Q: The target is an HTH cro/C1-type domain-containing protein from Bacillota: MKNLIREKRKELKLSQEELANTAGVTRQTINAIENEKYDPSLKLAFQLAAILHIRVDQLFIFGDERDDQY

The starting binder is an antibody Fv: VH: EVQLVQSGAEVKKPGESLKISCKGSGYDFTVHDIGWVRQMPGKGLEWMGMILTLSGKTYYSEKFKVQVTISADKSISTAYLQWSSLKASDTAMYYCAREADSSDFAYEYWGQGTLVTVSS VL: DIVMTQTPLSLSVTPGQPASISCRSSQSLLHTGGILYLHWYLQKPGQSPQLLIYEASNRASGVPDRFSGSGSGTDFTLKISRVEAEDVGVYYCMQSAVNSYTFGQGTKVEIK

In silico complex, binder last:
Amino acid sequence: MKNLIREKRKELKLSQEELANTAGVTRQTINAIENEKYDPSLKLAFQLAAILHIRVDQLFIFGDERDDQY
Amino acid sequence: EVQLVQSGAEVKKPGESLKISCKGSGYDFTVHDIGWVRQMPGKGLEWMGMILTLSGKTYYSEKFKVQVTISADKSISTAYLQWSSLKASDTAMYYCAREADSSDFAYEYWGQGTLVTVSS
Amino acid sequence: DIVMTQTPLSLSVTPGQPASISCRSSQSLLHTGGILYLHWYLQKPGQSPQLLIYEASNRASGVPDRFSGSGSGTDFTLKISRVEAEDVGVYYCMQSAVNSYTFGQGTKVEIK
Repeated sequence: MKNLIREKRKELKLSQEELANTAGVTRQTINAIENEKYDPSLKLAFQLAAILHIRVDQLFIFGDERDDQY
Repeated sequence: EVQLVQSGAEVKKPGESLKISCKGSGYDFTVHDIGWVRQMPGKGLEWMGMILTLSGKTYYSEKFKVQVTISADKSISTAYLQWSSLKASDTAMYYCAREADSSDFAYEYWGQGTLVTVSS
Repeated sequence: DIVMTQTPLSLSVTPGQPASISCRSSQSLLHTGGILYLHWYLQKPGQSPQLLIYEASNRASGVPDRFSGSGSGTDFTLKISRVEAEDVGVYYCMQSAVNSYTFGQGTKVEIK
């Protein structure tokens, strides 16, 4: 699932490790989600959205991926 | 083994365009971001900007924001630094660098550098 | 931009003697997680830069323990307990606390 986690956490200067610790998951889990290799549970998706100060439906993008061509 | 391999040295005249490359290997290119660093002859290091390799989002130093374009082609694991019109003052060594494994915000892996010479 | 000021700009050191390099930032580099986004690099003659210290005090992989970093907020120090011939080059601090990174001016370390 396409997402803005890497962009948003870098804006906040959060490492993958810091984000993972705050979300209660491994760094490898955050890395897999960022790289679209693993879809988070609904609970984890809301936790990430809260940590990153963004709505879950803005953090995760389902559907047309052409907008990532900018 | 993580490697960043840059394109070869360039000799150019003022007003010419140039695009130099930085190819990453030994890791998943979209997992780590790439920065560009200038070193003028006999001078220190200057951060130019970086690209988030997954999304293509760029950040620039204020000094370089309108002078260069940073881009990437993730299908070939390559970042680029580009000038539309070179100036003699662009004569420098240009390095690409990848963020560290242990810190997202330090540069651990460096390219060998690309020497760009701009003269009449 | 955050201004990074290094002192001294050059050092001439007898082999086996200690060296100390200071780096001062115009703004705090302390992140909310307690992390200091200050890093040290060495550029040996004719080589690309190499990472020595990340996040103020952590040695990068393969860096000898004679190198140490310390500091807080705006004041940072790199120490070399005993300078060896292979330590010659230019040392740079770099901040990454904001999304416009900056280097210090560099400190040239020479033997003698």

How does it sit?

A: Every structure and binding effect here is computed by a predictive model, not measured. Numbering is sequential along each chain; HC and LC mark the binder's heavy and light chains, and unprefixed residues are the target's.

HC D33, HC E99 and HC D104 form salt bridges with a basic patch of R6, R9 and K10, while HC K57 pairs with E7 and E11. HC F105 lies against K10, K13, L14 and S15, and the light chain gathers around K13.

Q: What does the first trial, LC Y37W, do?

A: It is predicted to be very harmful. The CDR-L1 tyrosine rests against K13 and hydrogen-bonds to its backbone and to E18. Tryptophan lacks that hydroxyl, which may matter in this pose, but the variant cannot be placed reliably.

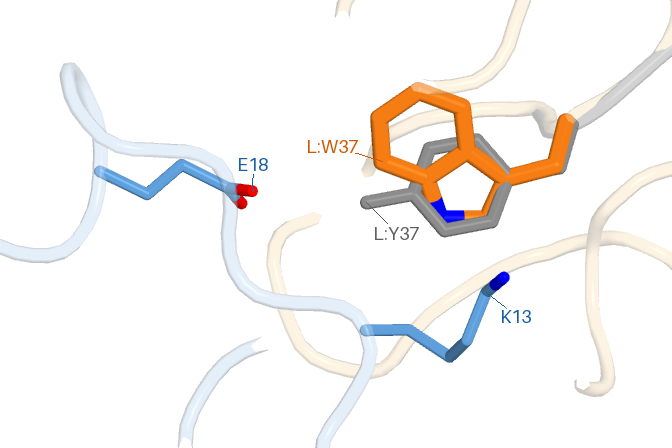
LC Y37W overlaid on the earlier pose, with the old side chain gray, the new orange, and target K13 and E18 blue. Here and below, any dashes link polar atoms that lie close in one sampled model; the text counts only contacts that most of the models share.

Q: And LC Y37Q?

A: It is inferior by the score. Glutamine can hydrogen-bond but offers K13 no ring, a tentative explanation because the pose is uncertain.

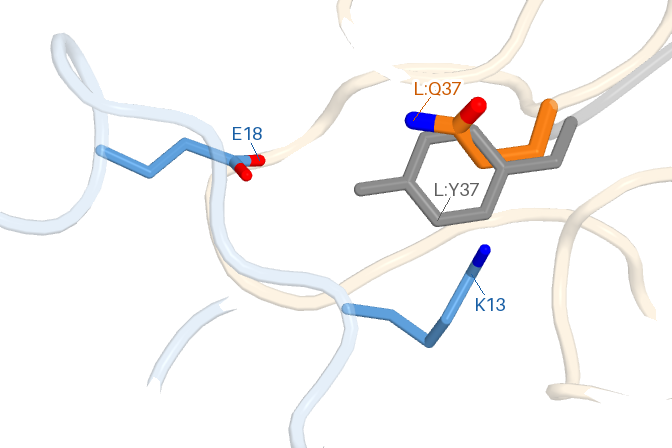
LC Y37Q beside K13 and E18.

Q: What about HC V31K?

A: The score is essentially unchanged, so the start remains the incumbent. This CDR-H1 lysine keeps the backbone hydrogen bond to R6 and adds a salt bridge with E36. Losses elsewhere, including HC K57's bridge to E7, may offset that.

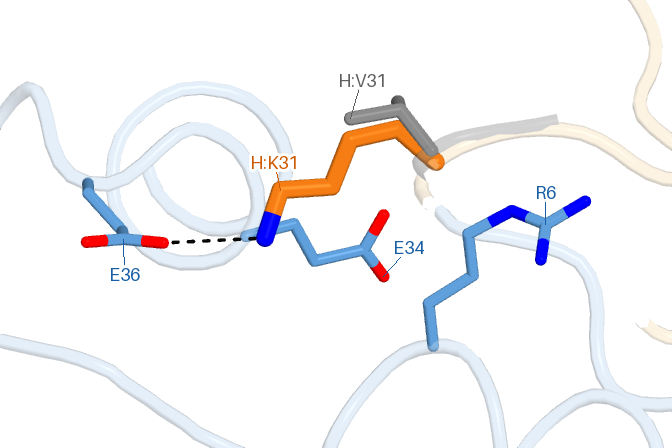
HC V31K in the new pose, with R6, E34 and E36.

Q: HC T53P/E99A?

A: The pair is computed to be highly unfavorable, with no dependable pose. Alanine removes a CDR-H3 salt bridge to K10, while proline might distort CDR-H2 where threonine only grazes R6. Either could be responsible.

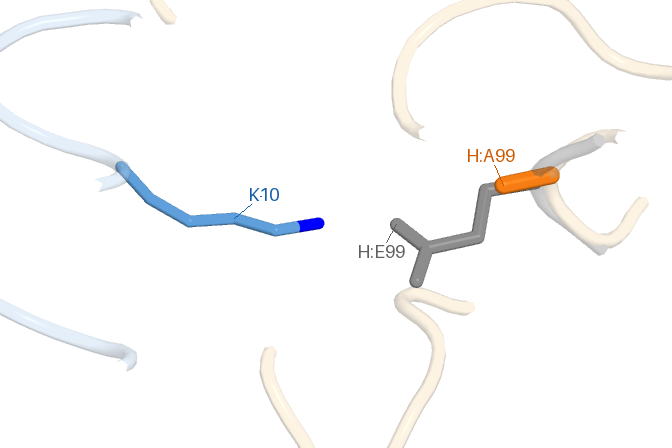
HC E99A overlaid on the earlier pose, near K10.

Q: HC D33W/F105Q?

A: These are predicted to destabilize the complex. They remove an acid paired with R6 and K10, and the ring lying across K10 and K13. The resulting arrangement is unclear, and the two effects cannot be separated.

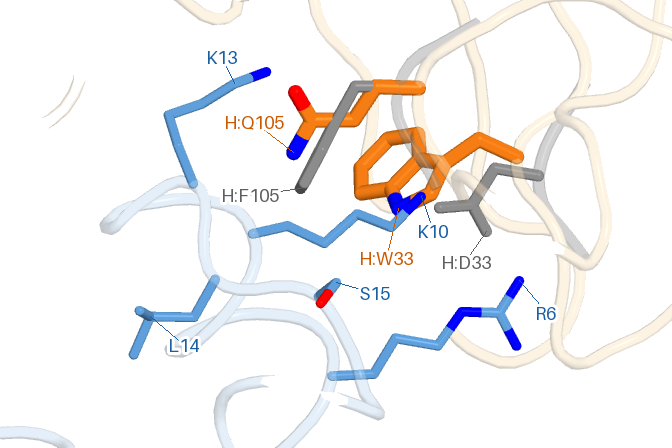
HC D33W/F105Q on the earlier pose, with R6, K10, K13, L14 and S15.

Q: How does HC K57R/D104E fare?

A: It is predicted to be harmless, but is not kept. Arginine retains the bridge to E7, though not E11, and glutamate still reaches R9 and the Q16 backbone. Preserving both charges probably explains the tolerance.

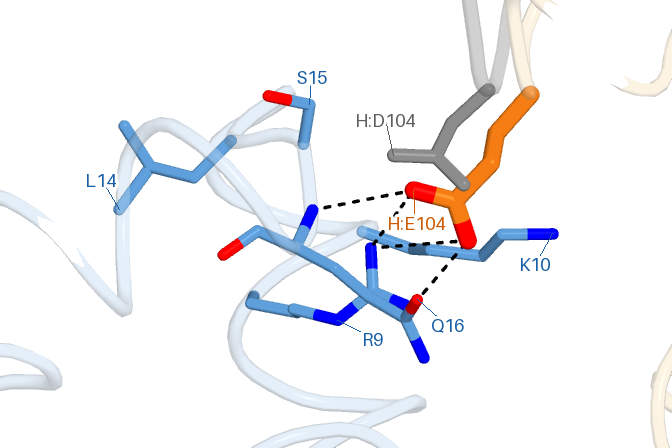
HC D104E near R9, K10, S15 and Q16.

Q: HC L52Y?

A: It is superior by the score and becomes the incumbent. In CDR-H2, leucine touches only E7, whereas tyrosine spans E7 and K10, plausibly covering the helix better. Other contacts shift too: HC V31 meets N35, and HC D33 loses its bridge to R6.

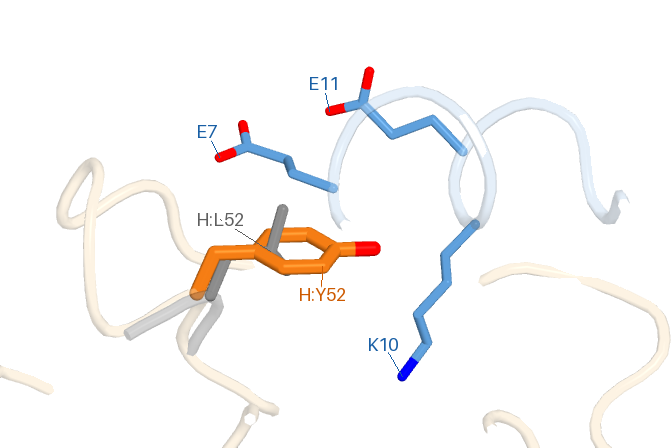
HC L52Y in the new pose, with E7, K10 and E11.

Q: LC T32S?

A: The prediction hardly moves, and threonine stays. Both small side chains merely brush E18, so little seems at stake.

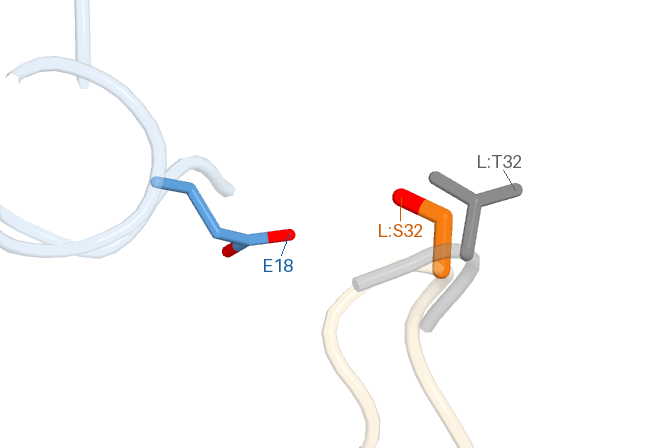
LC T32S near E18.

Q: What does LC Y37W do on this incumbent?

A: Here it is predicted to be harmless, though not adopted. Tryptophan only skims K13 and S15, giving up tyrosine's packing and hydrogen bond at K13. The tyrosine already lacks its E18 bond in this incumbent, so there may be less to lose than before.

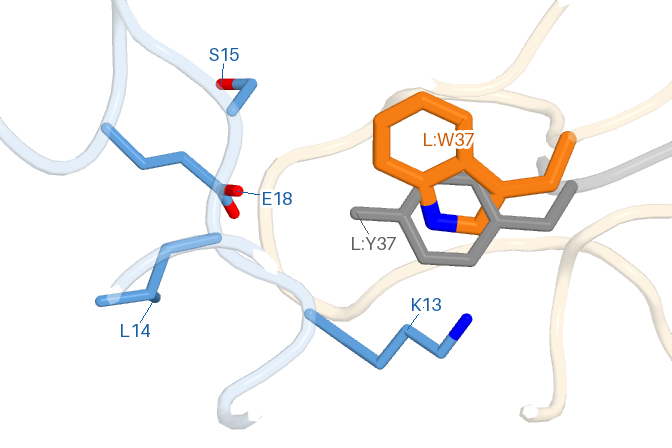
LC Y37W with K13, L14, S15 and E18.

Q: HC M50D?

A: It is far inferior by the score and yields no trustworthy pose. The methionine has no consistent target contact, so contacts do not explain this. A charge here might disturb the packing that supports the loops.

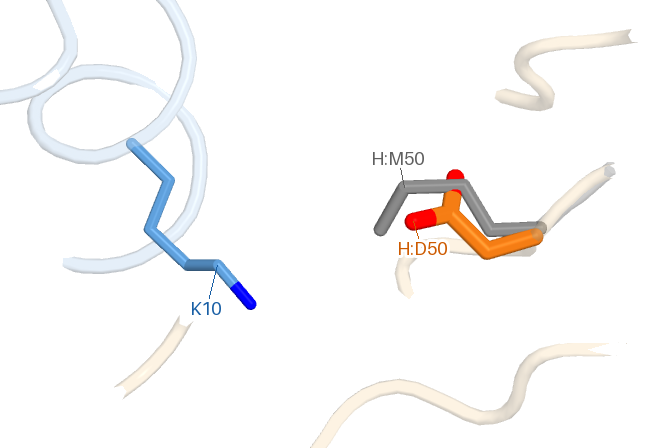
HC M50D overlaid on the earlier pose, near K10.

Q: HC D104Y?

A: This is predicted to destabilize the complex severely. The CDR-H3 aspartate bridges R6 and R9, and its backbone bonds to K10. The variant's placement is unresolved, but the earlier tolerance of glutamate suggests that negative charge is what matters.

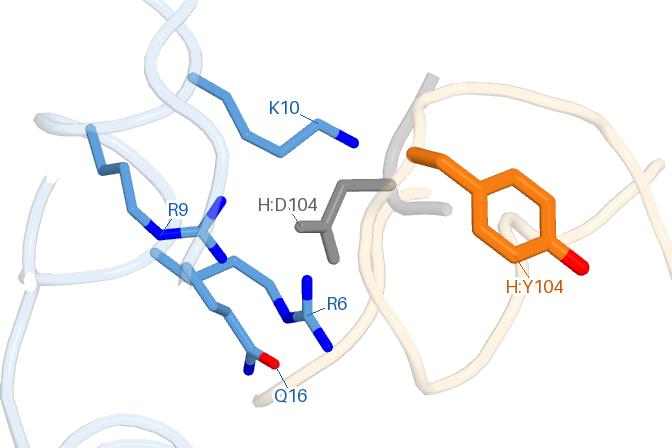
HC D104Y on the earlier pose, with R6, R9, K10 and Q16.

Q: HC F105N/LC T32I?

A: The combination is computed to be unfavorable. Phenylalanine presses against K10 and K13, whereas asparagine scarcely reaches K10, and LC Y37 also loses hold of K13. Isoleucine, like threonine, only brushes E18. The missing ring is the likelier cause, though no trial isolates it.

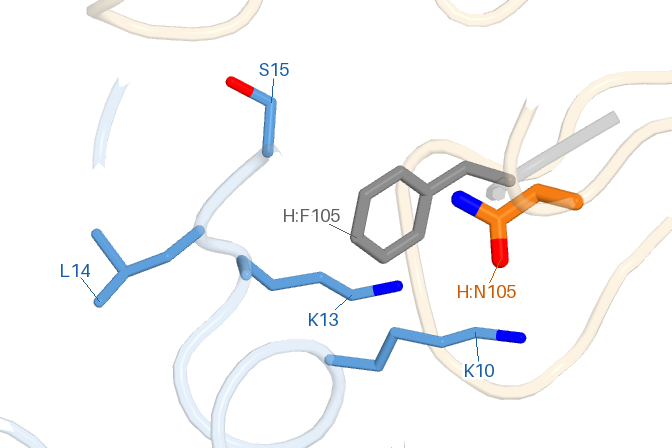
HC F105N with K10, K13, L14 and S15.

Q: HC S55G?

A: It is predicted to be very harmful, leaving the pose undetermined. Serine hydrogen-bonds to E7; glycine removes the hydroxyl and may also loosen CDR-H2.

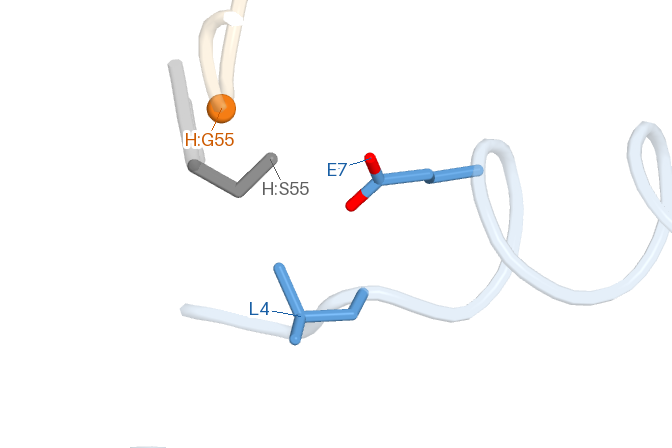
HC S55G beside L4 and E7.

Q: HC Y52L/D101S?

A: By the score, this is inferior. Leucine keeps the E7 contact but loses K10, while neither residue at HC 101 steadily engages the target. The earlier gain from HC L52Y alone points to the reversal as the probable cause.

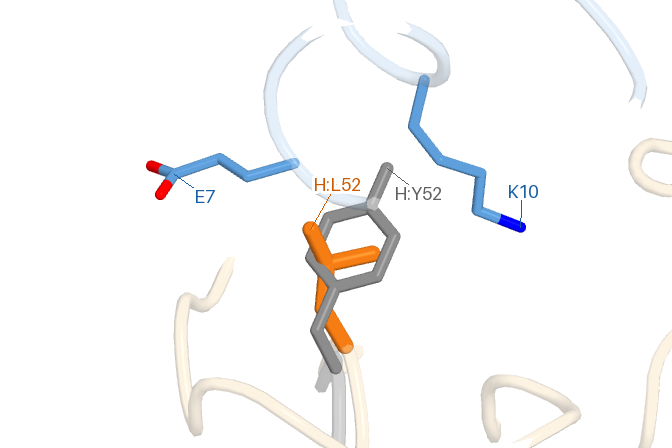
HC Y52L in the new pose, with E7 and K10.

Q: HC E99D?

A: It is computed to be neutral, and the incumbent stands. The shorter acid still bridges R6, suggesting that either length serves.

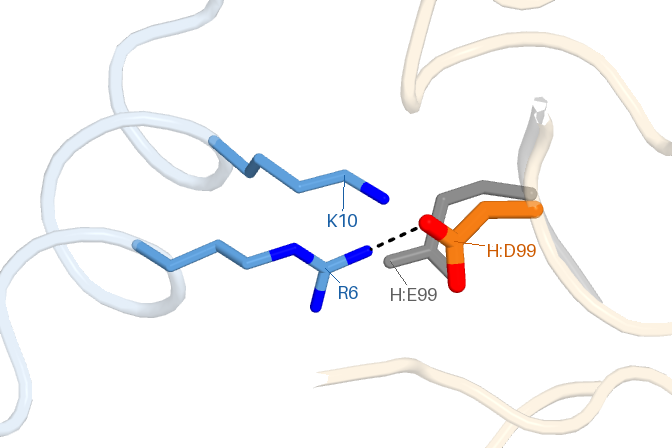
HC E99D with R6 and K10.

Q: LC S96T/V98S?

A: The pair is predicted to be helpful and is carried forward. Both CDR-L3 positions hydrogen-bond to K13 through their backbones before and after, so local contacts do not explain the gain. Elsewhere, HC D28 gains a salt bridge with K2. Neither replacement can be credited alone.

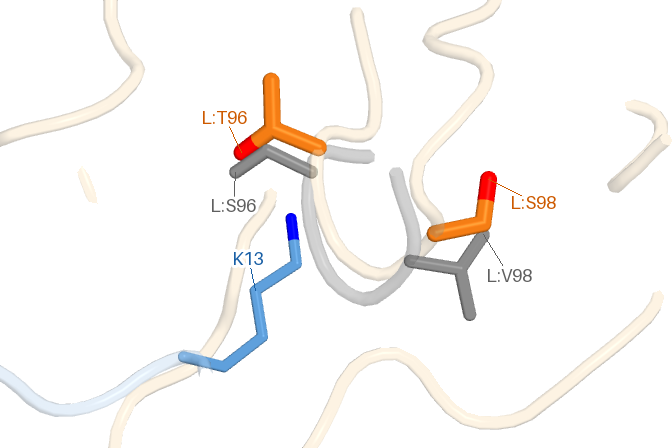
LC S96T/V98S around K13.

Q: HC K57H?

A: It is computed to be strongly unfavorable. Lysine, despite sitting near the like-charged K8, lies against E11 and forms a salt bridge with it. Histidine instead hydrogen-bonds to E7, and HC Y59 loses its own bond to E11. Being shorter and mostly uncharged, histidine probably suits this acidic patch less than lysine or arginine.

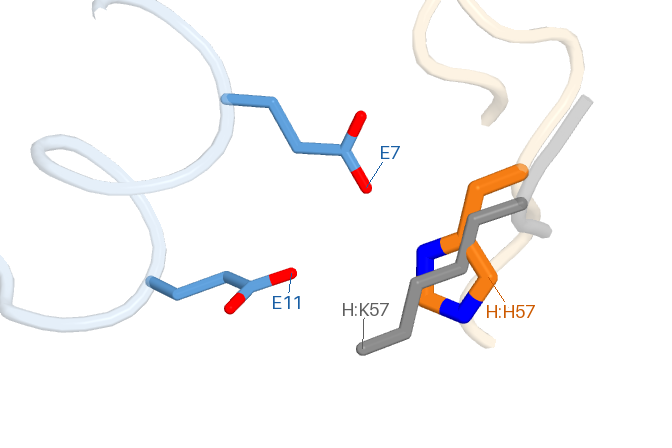
HC K57H with E7 and E11.

Q: And HC V31K on the present incumbent?

A: It is predicted to stabilize the complex greatly, and is kept. Lysine preserves valine's contacts with R6 and N35 and adds packing and a salt bridge at E36. HC D28 no longer sits close to that like charge, and HC Y52 extends to E11. The same bridge brings no gain in the starting design, so the benefit seems to depend on the intervening replacements.

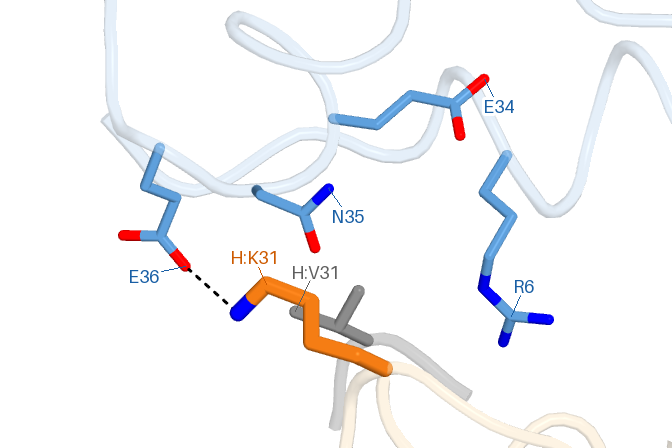
HC V31K with R6, E34, N35 and E36.

Q: Which design is best overall?

A: The one carrying HC V31K/L52Y and LC S96T/V98S, far superior to the start by the score and with a confidently modelled interface: VH: EVQLVQSGAEVKKPGESLKISCKGSGYDFTKHDIGWVRQMPGKGLEWMGMIYTLSGKTYYSEKFKVQVTISADKSISTAYLQWSSLKASDTAMYYCAREADSSDFAYEYWGQGTLVTVSS VL: DIVMTQTPLSLSVTPGQPASISCRSSQSLLHTGGILYLHWYLQKPGQSPQLLIYEASNRASGVPDRFSGSGSGTDFTLKISRVEAEDVGVYYCMQTASNSYTFGQGTKVEIK

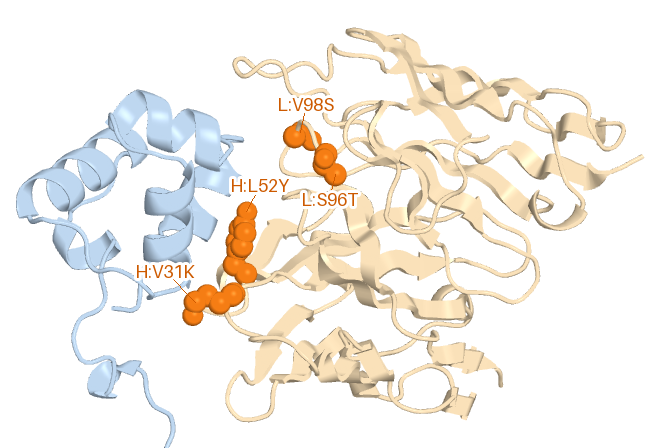
The final complex, with the target pale blue, the binder pale orange and side chains differing from the start as orange spheres.

Q: What does this target want from a binder?

A: The predictions favor acids at HC 33, HC 99 and HC 104 facing R6, R9 and K10, and long positive side chains at HC 57 for E7 or E11 and, in a suitable background, HC 31 for E36. They favor aromatic rings at HC 52 and HC 105 along the stretch from E7 to K13, and serine at HC 55 bonding to E7. Around K13, they prefer LC Y37 with the LC T96/S98 pair.

They argue against stripping those charges, swapping the rings for smaller side chains, glycine at HC 55 and aspartate at HC 50. Replacements that conserve charge appear tolerated, while tryptophan at LC 37 is at best neutral.